# Mutating a helical minibinder against a bacterial helicase

The target was a helicase from Pseudomonadota, possibly a single domain of the protein. Its binding site was a largely helical hydrophobic patch bordered by charged side chains.

Target sequence: MLKFKFLLWALTKLLQRAIKKNPGCAKFVNGKSLVFQIRTEDGVGRYFTVANGKIKSAAGLTQKPAFTLSFRNAERGFAILSAKDSKDEFLTGLRTGDLKISGDFVEVMWFQGLTEYLQPAKDPAQVFSRRLASCGCRSSRFGRRGAAWRAGC

Starting binder, 91 residues: QRSEEELREEIIQLLEYMVLGIEQSGKSVKEVEFSERTVRKIREYLKEAEKMKNKRLERVARIMLGLAKGDDAALEEAKKLLEELEKEEKQ

A model of the two together, with the target as the first chain:
Amino acid sequence: MLKFKFLLWALTKLLQRAIKKNPGCAKFVNGKSLVFQIRTEDGVGRYFTVANGKIKSAAGLTQKPAFTLSFRNAERGFAILSAKDSKDEFLTGLRTGDLKISGDFVEVMWFQGLTEYLQPAKDPAQVFSRRLASCGCRSSRFGRRGAAWRAGC
Amino acid sequence: QRSEEELREEIIQLLEYMVLGIEQSGKSVKEVEFSERTVRKIREYLKEAEKMKNKRLERVARIMLGLAKGDDAALEEAKKLLEELEKEEKQ
């Protein structure tokens, strides 16, 4: 419980620092205007306001966020939000039910992209996966459904 | 301008969110409402795929529009696509 409150507070400070120190992050946030919230199913949470190239947050929940990330519990929320590969962890969390999302998925995708600026270095697996997608020109005609996606190289 | 691989990754990510979001809701496809921003983004994906002449991505974007319209057949098709993509990654 206390770890999650601290994590959300620390997340705010890390994002503010990233906006100050990384021009790419500042550009990524520039022009965005939204309120979103992150919580556990038992109601512990924080809402975040993005406006004027800045991000702020406050403890508690708000009435009309653009999206809500709701975690099964504080431990799962901490694990997913602190993971090095946030894209895969968000999707895995959705599949397992550890993460539930309400609201605007495009804004969630934007937020997931924002969290990548908090990583010390780009994930080499992300670069590797992109190369496989571009170079995965195996037979698109396996006689199975959907193999054509891989042959798009 | 972005690469075909970057477009593919975004399209698949949003499709996955849409399918999982519908399933998590416990609602039918017709009862789920997607934001105007989501629908607009899918139309942008379709235009980009057409510009690249990538008929596969065009079809995926059209399936996503079907989901937004509450088409049950689009949901079945989207699930099959995601399953096949996951199998291909493991091979």
């Amino acid at each position: 419980m206390l770890k999650f409150k601290f994590l959300l507070w620390a997340l705010t400070k890390l994002l503010q620092r990233a906006i100050k120190k990384n021009p790419g992050c500042a550009k990524f946030v520039n022009g965005k205007s939204l309120v979103f919230q992150i919580r556990t199913e038992d109601g512990v949470g924080r809402y975040f306001t993005v406006a004027n190239g800045k991000i702020k947050s406050a403890a508690g929940l708000t009435q009309k966020p653009a999206f809500t990330l709701s975690f099964r519990n504080a431990e799962r929320g901490f694990a997913i939000l602190s993971a090095k590969d946030s894209k895969d962890e968000f999707l895995t969390g959705l599949r397992t039910g550890d993460l539930k999302i309400s609201g605007d998925f495009v804004e969630v995708m934007w937020f997931q992209g924002l969290t990548e600026y908090l990583q010390p270095a780009k994930d080499p697996a992300q670069v590797f996966s992109r190369r496989l997608a571009s170079c995965g020109c195996r037979s698109s005609r396996f006689g199975r459904r959907g193999a054509a996606w891989r042959a798009g190289c | 301008q972005r690469s075909e691989e970057e477009l593919r990754e975004e399209i698949i990510q949003l499709l996955e969110y849409m399918v999982l979001g519908i399933e998590q809701s416990g609602k039918s496809v017709k009862e789920v409402e997607f934001s105007e921003r989501t629908v607009r983004k899918i139309r942008e994906y379709l235009k980009e795929a057409e510009k690249m002449k990538n008929k596969r991505l065009e079809r995926v974007a059209r399936i996503m529009l079907g989901l937004a319209k509450g088409d049950d057949a689009a949901l079945e098709e989207a699930k099959k696509l995601l399953e096949e993509l996951e199998k291909e990654e493991k091979q």

All structures and all changes in binding came from computation, not from measurement.

The binder's first helix lay across the patch, placing Y17 among target L91, L94, I101, F105, V108 and M109. Its second helix met an acidic edge, where target D104 and E107 flanked V106. Each round began from the best design so far, and mutations were carried forward only if they improved on it.

## Round 1: E9L, R56Q, K80Q

Binder E9, in helix 1, grazed target K87, while R56 in helix 3 and K80 in helix 4 had no lasting target contact. The result was a large predicted loss. None of the replacements engaged the target, and the binder shifted. The contacts did not explain the loss.

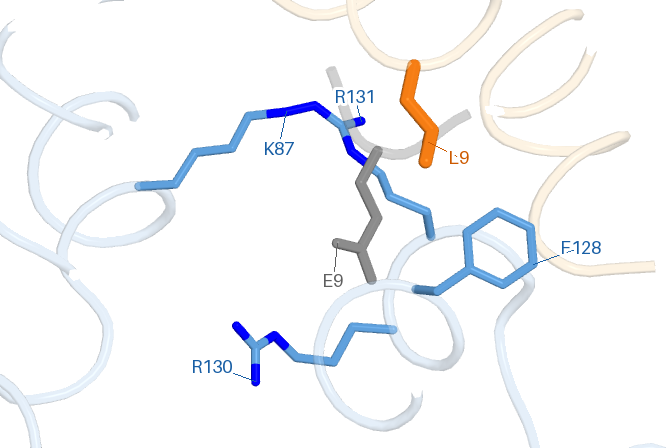
E9L near target K87, F128, R130 and R131, with the old side chain gray, the new one orange and target residues blue. Here and below, any dashes link polar atoms that lie close in one sampled model; the text follows the consensus of the predictions, so the two can differ.

## Round 2: R8L, E16L, F34Y

In helix 1, binder R8 was free of the target, while E16 touched target L91 and formed a salt bridge with R95. Binder loop residue F34 rested on target F105. The modelled interaction got weaker. L16 and Y34 kept the packing, but the bridge disappeared, and binder L14 left target V106. These losses may have outweighed a new bridge from binder E9 to target R131.

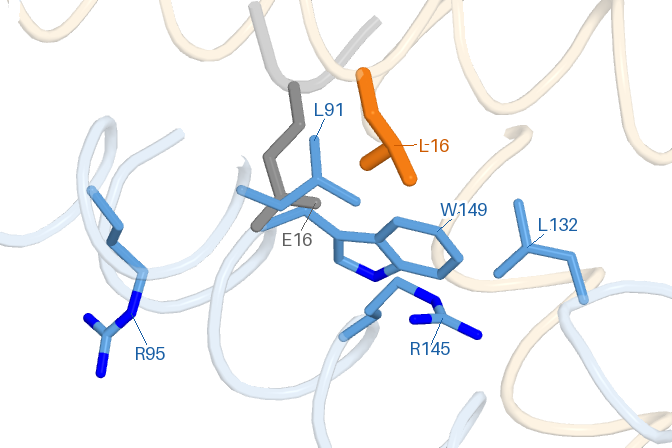
E16L with target L91, R95, L132, R145 and W149.

## Round 3: L14A, R56E, E84D

Binder L14, in helix 1, lay against target V106 and M109; R56 and helix 4 residue E84 had no stable partner on the target. This variant was far inferior by the score. A14 reached only M109, and binder R37 lost its salt bridge to target D104. Reduced hydrophobic coverage was a plausible cause, though L14A was not tested alone.

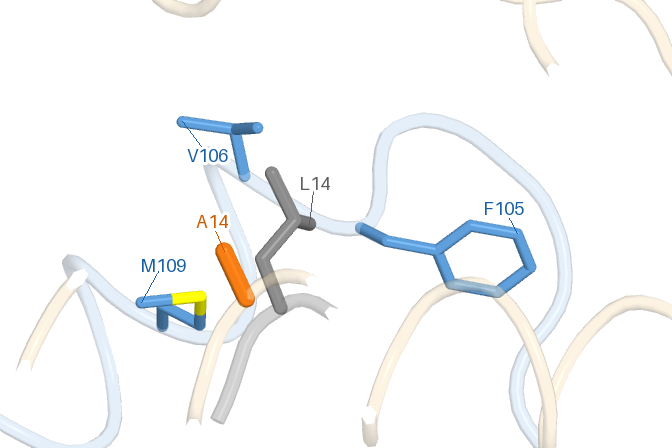
L14A beside target F105, V106 and M109.

## Round 4: E4A, Q24F, L85K

Binder Q24, in helix 1, hydrogen-bonded to the backbone of target L94 and L99 and touched K100. E4 and L85, near the binder's two ends, made no persistent contact. A much weaker binder was predicted, and it could not be placed reliably. Phenylalanine cannot reproduce an amide's hydrogen bonds, which may have contributed.

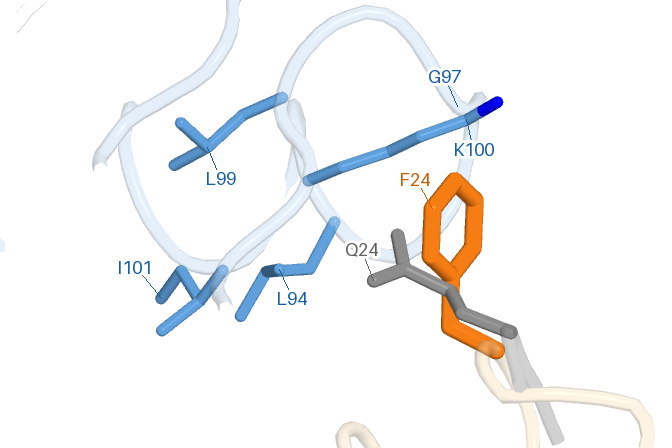
Q24F among target L94, G97, L99, K100 and I101.

## Round 5: Y45V

Binder Y45, in helix 2, only brushed target M109. Replacing it brought a large predicted loss. V45 made no steady contact, the pose moved, and binder L14 came away from target V106. The tyrosine may have supported neighbouring interface residues, or valine may have suited the helix poorly.

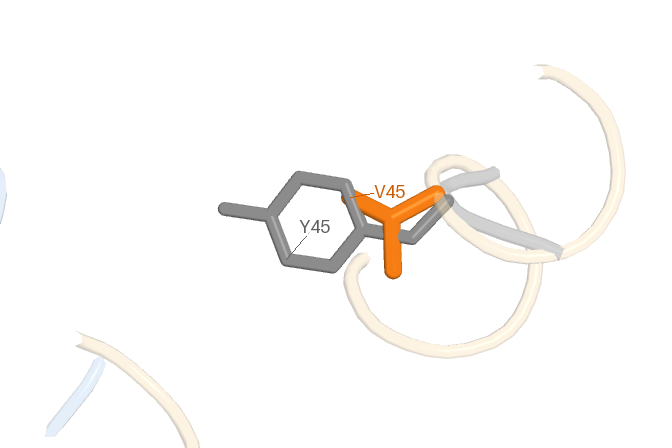
Y45V, with the old binder overlaid on the new pose and no target residue near enough to draw.

## Round 6: R37N

Binder R37, in helix 2, formed salt bridges with target D104 and E107 and leaned on V106. The mutant was superior by the score and became the best design so far. In an adjusted pose, N37 hydrogen-bonded to both acids and still touched V106. A short, neutral amide apparently fitted this edge better than a long, flexible cation, despite giving up the charge pairing.

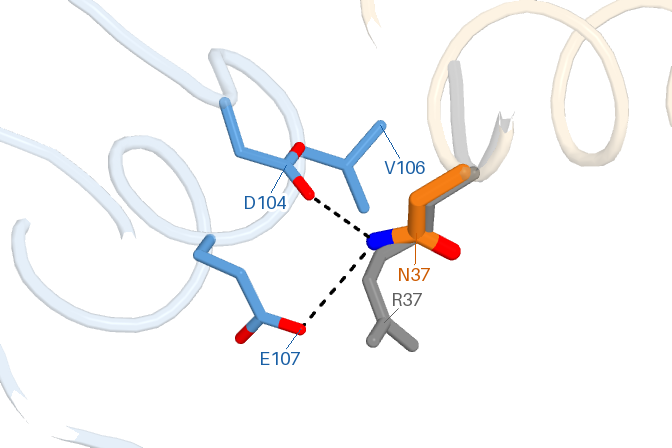
R37N facing target D104, V106 and E107.

## Round 7: E16W, Y17I, N37R

Binder E16 paired with target R95, Y17 filled the hydrophobic patch, and N37 bonded to the acidic edge. The modelled interaction became much weaker. W16 lay on target L91 and R95 without a salt bridge, and I17 kept only F105 and M109. Binder R37 regained its bridges, and L14 and M18 picked up target F105. Losing the ring at position 17 probably hurt, as did undoing round 6.

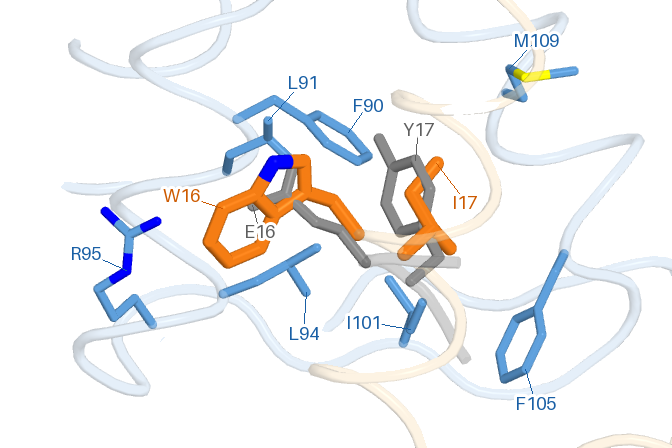
Y17I and E16W with target L91, L94, R95, I101, F105 and M109.

## Round 8: T38I

In the R37N design, binder T38 in helix 2 skimmed target D104, F105 and V106. The isoleucine variant was expected to be a far weaker binder. I38 did pack against F105 and V106, but the pose changed, suggesting that the extra bulk displaced the binder.

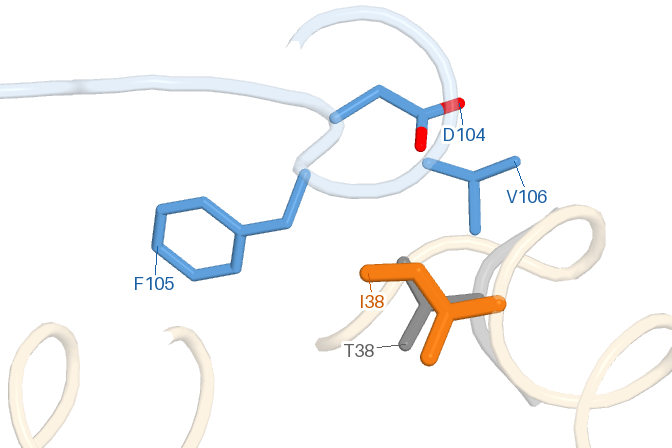
T38I next to target D104, F105 and V106.

## Round 9: T38R

The same lightly engaged threonine was changed to arginine. The predicted loss was large, and no dependable pose emerged. Although target D104 offered an opposite charge nearby, both substitutions pointed to a position with little room for a larger side chain.

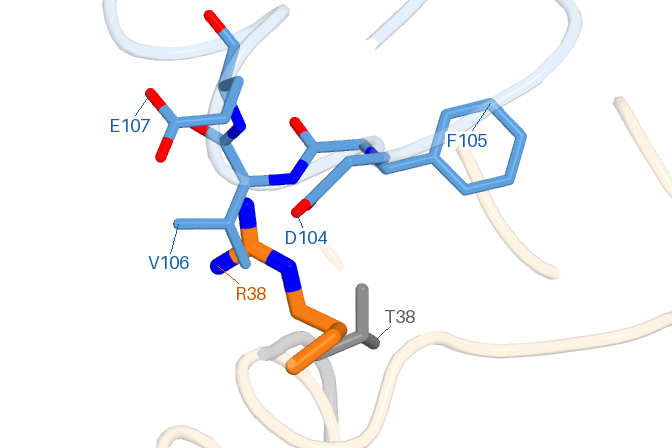
T38R, overlaid on the earlier design's pose, with target D104, F105, V106 and E107.

## Round 10: E9K, E16K, Y17F

Binder E9 was now clear of the target, E16 bridged to target R95, and Y17 occupied the patch. Predicted binding was essentially unchanged, so the mutations were not kept. K9 stayed clear, and K16 held target L91 without the bridge. F17 retained all of tyrosine's partners and added target Q112. Neither the hydroxyl nor the bridge seemed essential, although opposing effects could have cancelled.

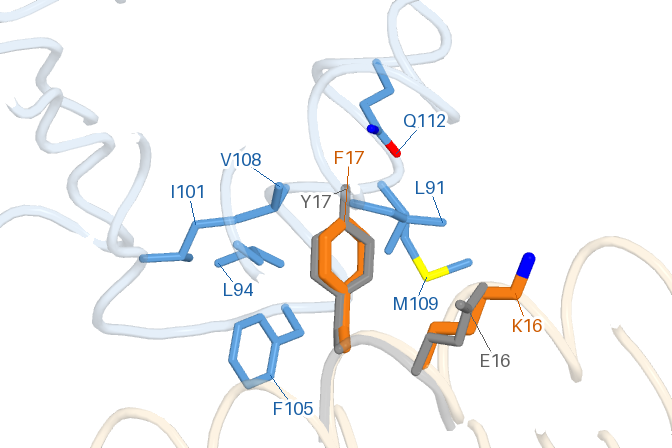
Y17F and E16K with target L91, L94, I101, F105, V108, M109 and Q112.

## Round 11: E86D

Binder E86, in helix 4, had marginal contact with target R95. The variant was about level by the score and was set aside. The pose shifted and the shorter D86 made no regular contact, so that light touch had probably contributed little.

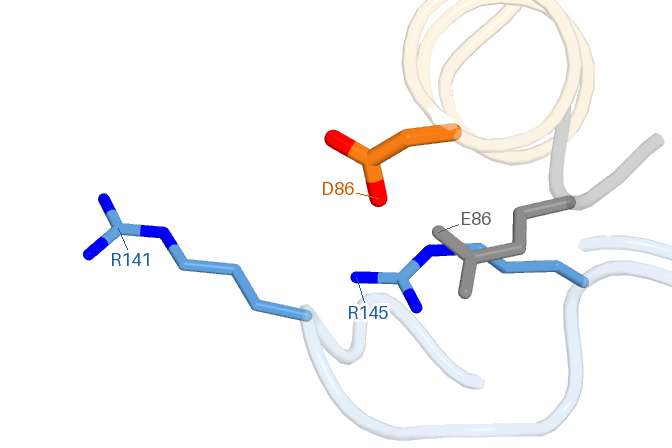
E86D, with the old binder overlaid on the new pose, near target R141 and R145.

## Round 12: E5R, Y17I, E86V

Binder E5, in helix 1, lay off the interface, Y17 spanned the patch, and E86 grazed target R95. The modelled interaction weakened sharply. R5 and V86 found no partner, I17 again reached only target F105 and M109, and binder N37 lost target D104. As in round 7, isoleucine seemed unable to cover the surface that a ring did.

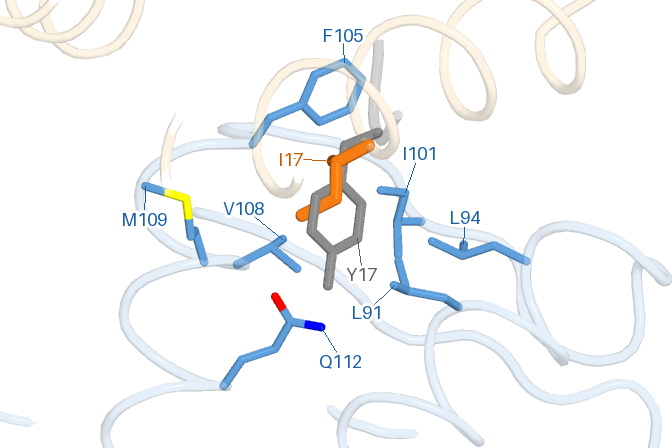
Y17I amid target L91, L94, I101, F105, V108, M109 and Q112.

## Round 13: E9R, L14N, G21I

Along helix 1, binder E9 was unengaged, L14 covered target V106 and M109, and G21 just reached target F105. The combination was far inferior by the score. R9 remained unengaged, N14 touched F105 and M109, and I21 met F105. Binder Q13 lost target M109 and its hydrogen bond to Q112, while binder Y17 lost target V108. Polarity at position 14 or bulk at 21 may have unseated the helix.

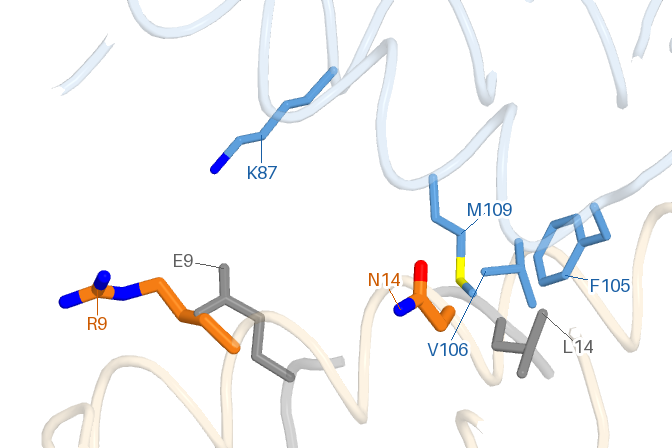
L14N and E9R with target K87, F105, V106 and M109.

## Round 14: Y17V, Q24M, K41F

Binder Y17 sat in the patch, Q24 bonded to the target backbone, and K41 in helix 2 rested on target V106. A large predicted loss followed, with the binder's placement left uncertain. Removing both the ring and the amide was a likely cause, but their effects could not be separated from that of K41F.

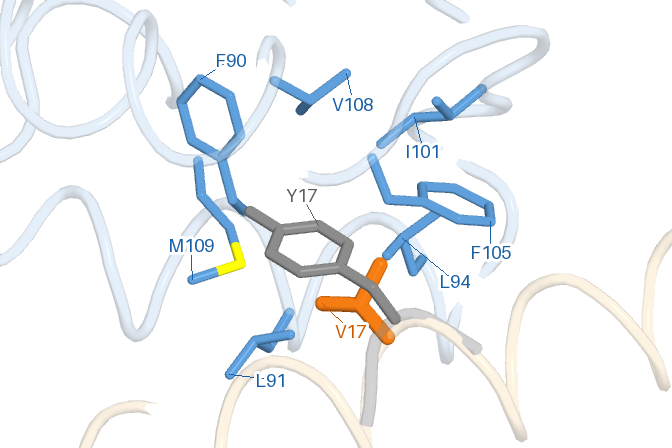
Y17V, overlaid on the earlier design's pose, with target F90, L91, L94, I101, F105, V108 and M109.

## Round 15: L20Y, S35T, L81I

Binder L20, in helix 1, lay against target L94 and R95. Binder loop residue S35 hydrogen-bonded to target D104, and L81 in helix 4 had no firm contact. The modelled interaction got stronger, and all three mutations were kept.

Y20 preserved the packing and added a hydrogen bond to R95, while T35 touched D104 without bonding. In the shifted pose, binder I81, I12 and R56 met target W149, and binder M18 met target F105. Binder L14 lost target V106, and N37 lost its bond to target E107. The new hydrogen bond and the packing around W149 may both have helped, but no mutation was isolated.

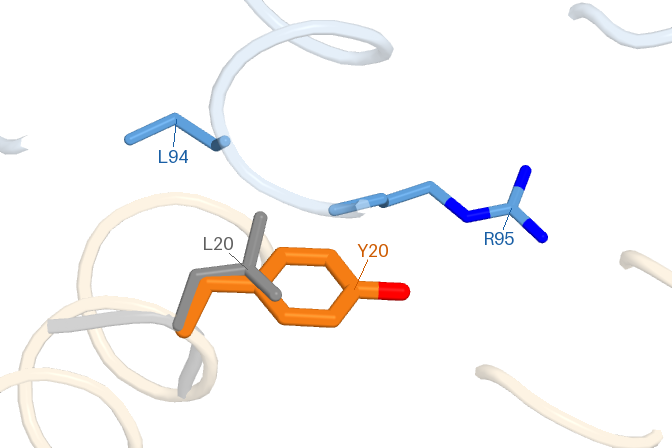
L20Y, with the old binder overlaid on the new pose, beside target L94 and R95.

## The final design

The best design overall came from round 15 and carried L20Y, S35T, R37N and L81I. It was expected to be a far stronger binder than the starting design, and its interface was predicted with confidence.

Final sequence: QRSEEELREEIIQLLEYMVYGIEQSGKSVKEVEFTENTVRKIREYLKEAEKMKNKRLERVARIMLGLAKGDDAALEEAKKILEELEKEEKQ

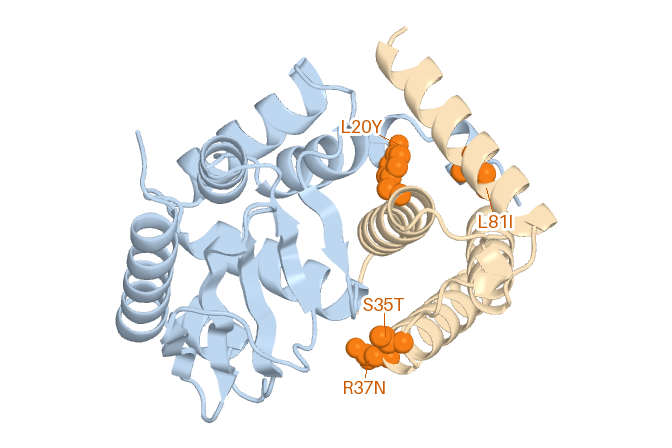
The final complex, with the target pale blue, the binder pale orange and side chains that differ from the start as orange spheres.

## What this target wanted from a binder

The predictions favored an interface carried by binder helix 1, with an aromatic ring at position 17, either tyrosine or probably phenylalanine, in the hydrophobic patch. Around it they favored leucine at 14 against target M109 and glutamine at 24 to bond with the target backbone. Tyrosine at 20 offered both packing and a hydrogen bond to target R95. These preferences were inferred from combined mutations.

At the acidic edge, single mutations gave cleaner evidence: the predictions preferred asparagine to arginine at binder position 37, and threonine to larger residues at 38. The final model also gathered binder I12, V60, I81 and L85 around target W149 as a second hydrophobic contact.

The predictions disfavored designs with isoleucine or valine at binder position 17, alanine or asparagine at 14, nonpolar residues at 24, added bulk at 38, or valine at 45. Positions 38 and 45 showed that a residue with little target contact was not necessarily safe to change.